The starting design is a 69-residue helical minibinder that rests its first and fourth helices against the ribosome maturation factor RimM from Cytophagia, mostly on strands and neighbouring loops. All structures and outcomes here are computed predictions, and none has been tested at the bench.

Target sequence: MNIDDCYQLGYIIKPHGLKGELQLLLDVDSPEDYQNLESVFVRQGQQLVPFFIEYINVRSEKAIVAFDEIQDFEQAKTLKGAELYLPLSALPEPSGDQFYLHEIDSFQVISQSGQSVGCIKNVIESGPQLILVVENVGGIEILLPYTESLLIKLDREAKEMHINIADGLIDVYTNPENED

Starting binder: SFKLNMTADQMFELIKVYKATRGKSKEEQKQILLETLNKMGWQKSEKDKWYLIDALFDRKLFREIMLSQ

On helix 1, the binder's A8, M11, F12, I15 and Y18 cover a largely nonpolar stretch of the target that includes F41, P50, F52, L86 and P87. Helix 4 comes alongside, laying F62, M66 and L67 over the target's V49, P50 and F52. Polar contacts border this patch, among them salt bridges from the binder's R59 to the target's D68 and E69. Each trial changes the best design so far, the incumbent, and is judged against it.

The first trial is L4F, at a binder loop residue that only grazes the target's M1. The variant ranks lower. The phenylalanine finds no lasting contact with the target, so the extra bulk seems to buy nothing, though the contacts do not explain why it costs something.

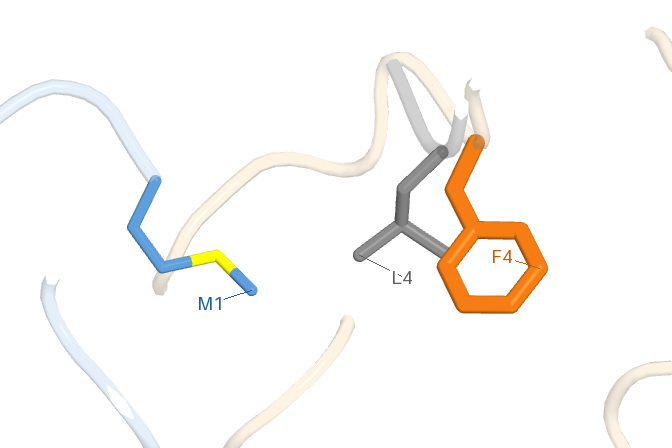
L4F beside the target's M1, with the old side chain in gray, the new one in orange and the target in blue. Each close-up shows one of several predicted models, with close polar atoms joined by dashes; the description keeps to bonds found in a majority of the models.

I15E changes a helix 1 residue that lies against the target's S39, P50 and F52. This design underperforms in silico. The glutamate still reaches P50 and F52 and hydrogen bonds to S39, but the binder's F62 loses touch with F52. One hydrogen bond is probably poor payment for burying a carboxylate on a greasy surface.

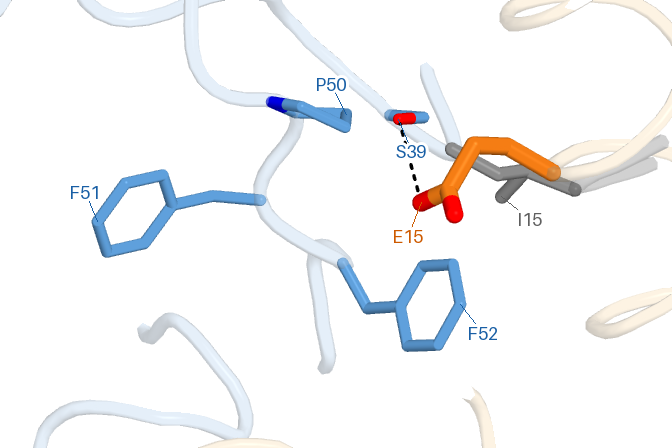
I15E with the target's S39, P50, F51 and F52.

Next comes F12H, one turn back along the helix, where the phenylalanine nestles against the target's L86, P87 and A90. The ranking is essentially unchanged, and the incumbent stays. Histidine keeps P87, gives up L86 and A90, and makes a hydrogen bond to the target's S39. A flat ring with a new polar contact may roughly make up for the lost packing.

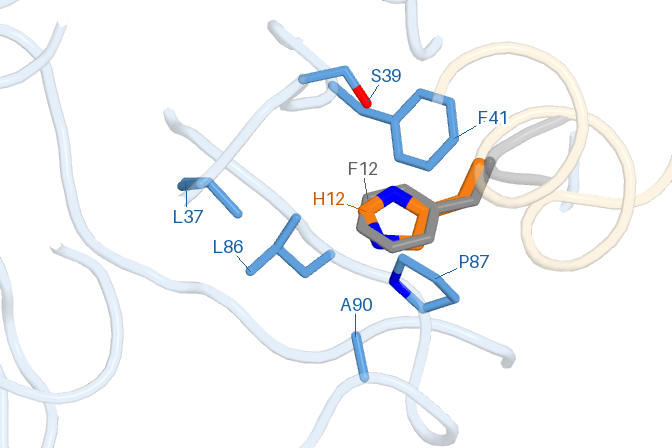
F12H among the target's L37, S39, F41, L86, P87 and A90.

The binder's M11, also on helix 1, spans the target's M1, F41 and P50, and the next trial makes it M11Q. The result is expected to be a weaker binder. Glutamine holds on to F41 alone. It is about as long as methionine, so the likely trouble is a polar amide where the target offers nonpolar partners.

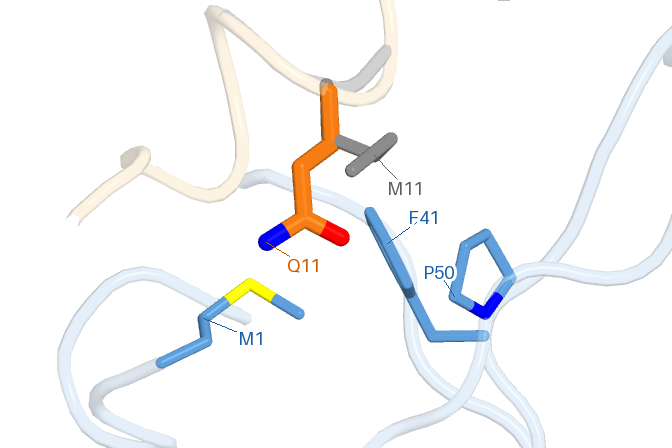
M11Q against the target's M1, F41 and P50.

R22Y replaces an arginine in the loop after helix 1 that forms a salt bridge with the target's D68. It ranks higher and becomes the incumbent. The tyrosine merely brushes D68, so no new contact accounts for the gain. Exposed salt bridges are often worth little, and this one may be redundant, since the binder's R59 pairs with the same aspartate.

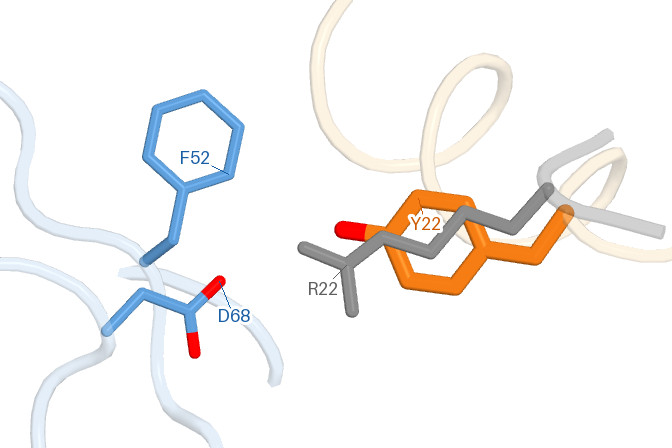
R22Y near the target's F52 and D68.

With Y22 in place, F12Y adds a hydroxyl to a ring that now touches the target's L37 as well as L86, P87 and A90. The design ranks far lower. The binder shifts its pose, and Y12 ends up against the target's P145, L150, I165, A166 and L169, hydrogen bonded to the backbone of P145. Since histidine is tolerated, polarity alone is an unlikely cause. More probably the original site cannot accommodate a hydroxyl at the tip of the ring.

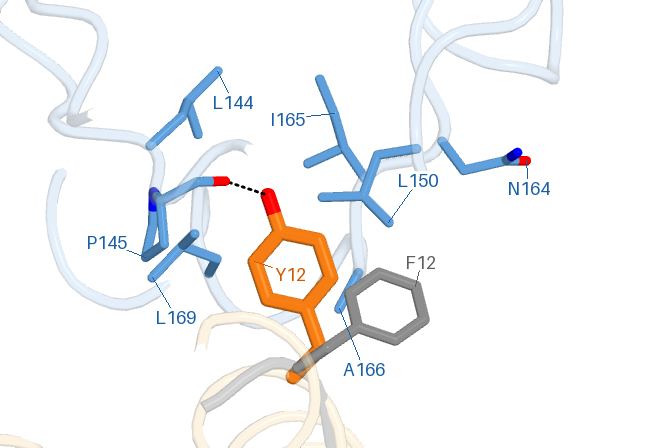
F12Y with the old binder laid onto the new pose, among the target's L144, P145, L150, N164, I165, A166 and L169.

Q69N shortens the binder's C-terminal residue, which in the incumbent makes only glancing contact with the target's Q47. The variant ranks about level and is not kept. Asparagine is just as loosely engaged, skimming the target's M1 and Q47, which suggests that this chain end contributes little.

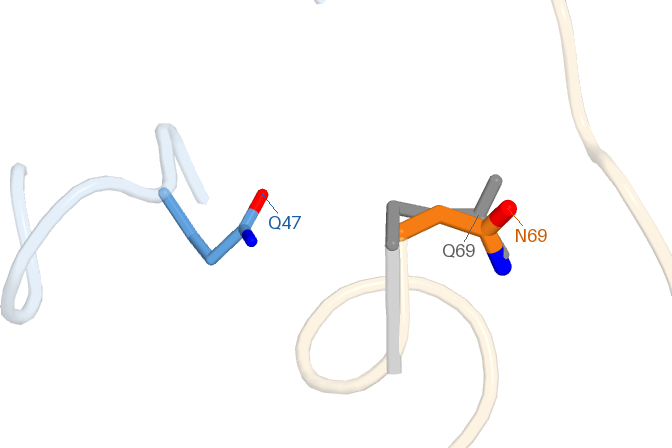
Q69N next to the target's Q47.

F12L puts a branched aliphatic side chain in place of the ring that sits among the target's L37, L86, P87 and A90. It underperforms the incumbent in silico. Leucine meets the target's F41 and P87 but no longer reaches L37, L86 or A90. Taken with histidine and tyrosine, this suggests that shape matters as much as hydrophobicity here, and that the site suits a flat ring no longer than phenylalanine's.

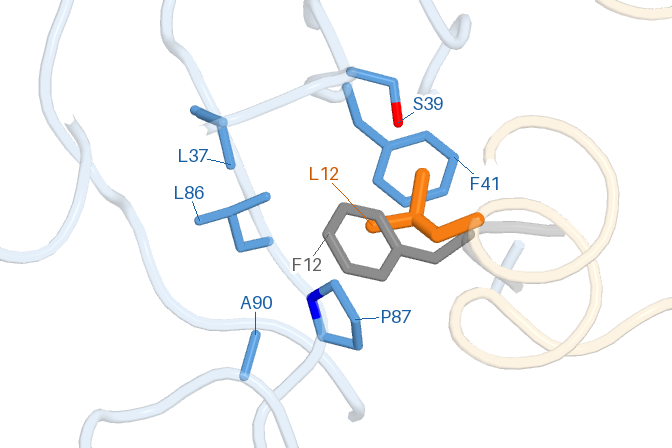
F12L with the target's L37, S39, F41, L86, P87 and A90.

On helix 4, F62N changes a residue that covers the target's P50 and F52. This variant ranks much lower, and the prediction no longer settles on a reliable placement for the binder. There are therefore no new contacts to read, but a small polar amide would plausibly leave this nonpolar spot poorly covered.

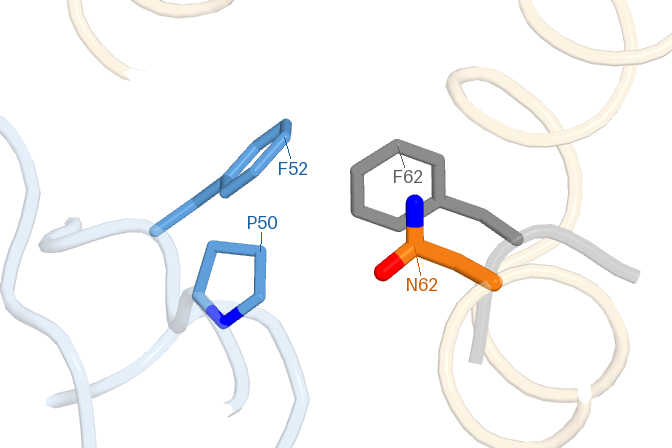
F62N over the target's P50 and F52.

K19G removes a helix 1 side chain that hydrogen bonds to the backbone of the target's E38 and I53 while lying along E38 and F52. The design is expected to be a much weaker binder, and its position on the target becomes uncertain. Glycine can replace none of those side-chain contacts and also tends to loosen a helix. Either effect could be responsible.

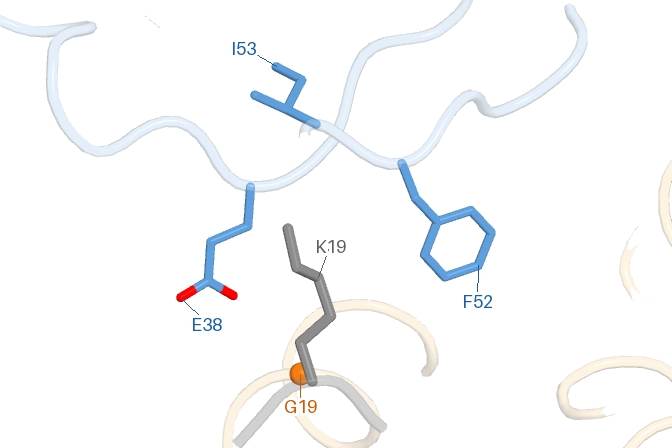
K19G with the target's E38, F52 and I53.

M11F sets an aromatic ring where the methionine fits among the target's M1, F41 and P50. It underperforms by a wide margin in silico, with no trustworthy binding pose. A rigid ring is probably too bulky for a space that a flexible chain can thread. Together with the glutamine result, this points to a need for something both nonpolar and slender.

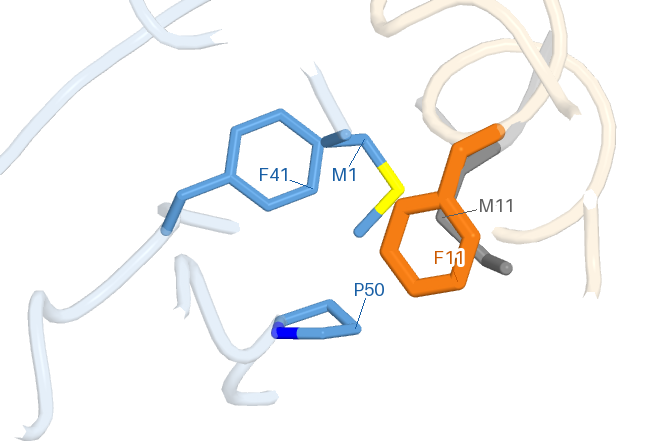
M11F laid onto the earlier design's pose, with the target's M1, F41 and P50.

L56Q alters a leucine on helix 3 that has only marginal contact with the target's F52. The variant ranks far below the incumbent, and the binder cannot be placed with confidence. So faint a contact does not explain so large a drop. The leucine may instead support the binder's own fold, holding the interface helices in position.

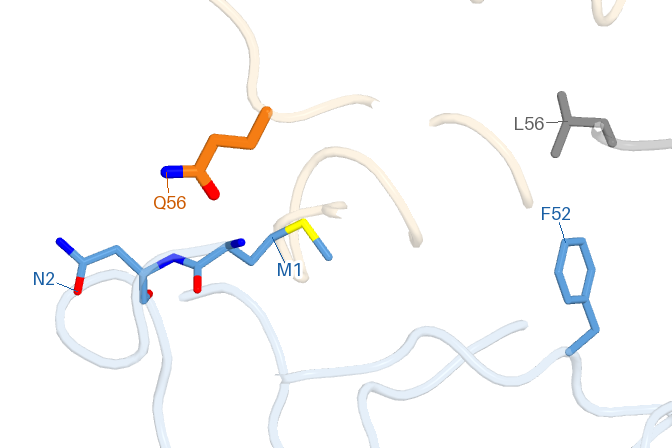
L56Q laid onto the earlier design's pose, near the target's M1, N2 and F52.

D9A trims a helix 1 aspartate that hydrogen bonds to the target's S89. The design outperforms in silico and takes over as the incumbent. Alanine sits only lightly against the target's P87 and S89. Elsewhere, the binder's A8 loses contact with P87 and its R63 loses a hydrogen bond to the target's Q44, so added contacts are not the explanation. Alanine favors a helix more than aspartate does, and removing a charge beside the nonpolar patch may also help.

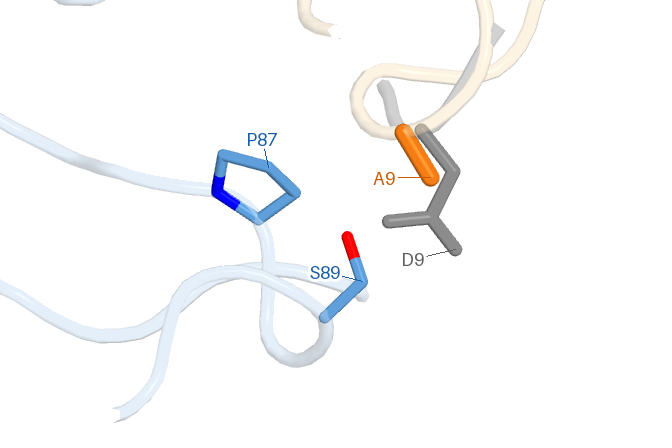
D9A beside the target's P87 and S89.

On the design carrying Y22 and A9, F62L swaps the ring over the target's P50 and F52 for a smaller hydrophobic side chain. This one is expected to be a stronger binder, and it is carried forward. Leucine keeps both contacts, while the binder's R63 now lies against the target's V49, and its M66 against M1 and V49. The smaller residue may let helix 4 seat more snugly. Given the asparagine result, the position seems to need nonpolar character but not a ring.

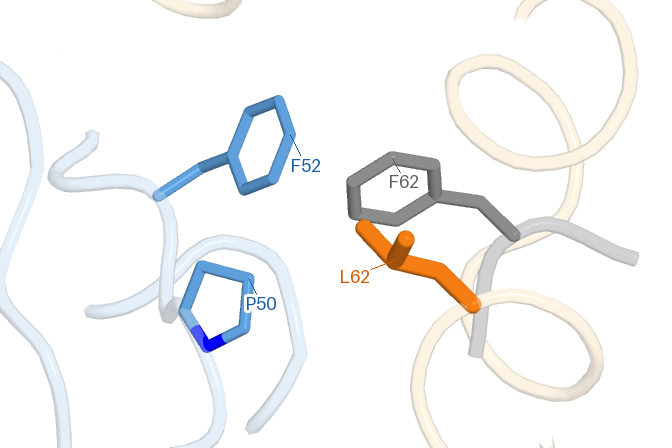
F62L against the target's P50 and F52.

L67M lengthens a helix 4 residue that rests on the target's V49. It ranks much the same as the incumbent, which is retained. Methionine keeps V49 and extends to the target's Q44 and Q47, but the binder's R63 comes away from V49. The gain and the loss may simply cancel.

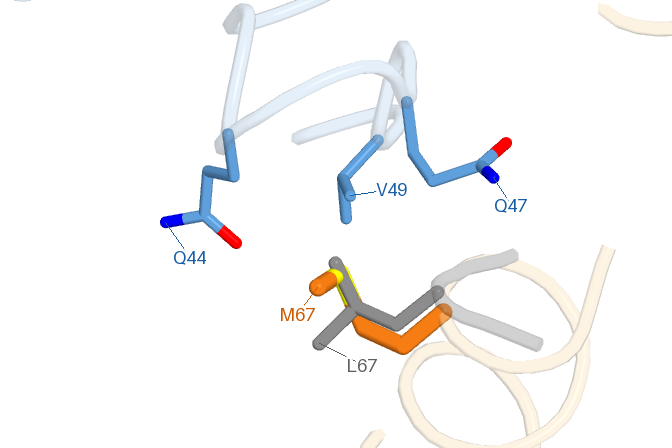
L67M with the target's Q44, Q47 and V49.

The best design overall is R22Y+D9A+F62L, which ranks far higher than the start and has a confidently predicted interface.

Final binder: SFKLNMTAAQMFELIKVYKATYGKSKEEQKQILLETLNKMGWQKSEKDKWYLIDALFDRKLLREIMLSQ

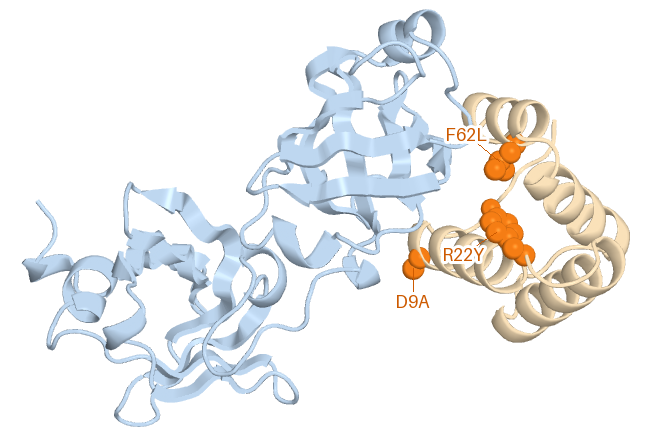
The whole final complex, with the target in pale blue, the binder in pale orange and the side chains that differ from the start as orange spheres.

For this target, the predictions favor continuous nonpolar cover over its F41, V49, P50 and F52 and across to L86 and P87. On the binder, that means a slender methionine at position 11, a hydrophobic residue such as isoleucine at 15, and phenylalanine at 12, where histidine does about as well. Leucine is preferred at 62, with M66 and either leucine or methionine at 67 completing the helix 4 face, and L56 is worth keeping behind it. Among the polar contacts, the predictions favor retaining K19 against the backbone of the target's E38 and I53. The binder's R59 also keeps its salt bridges to D68 and E69, although no trial tests it. At the rim, alanine at 9 and tyrosine at 22 are favored over the original charged residues, even though each gives up a polar contact. The changes to avoid are a charge at 15, an amide at 11, 56 or 62, phenylalanine at 4 or 11, tyrosine or leucine at 12, and glycine at 19.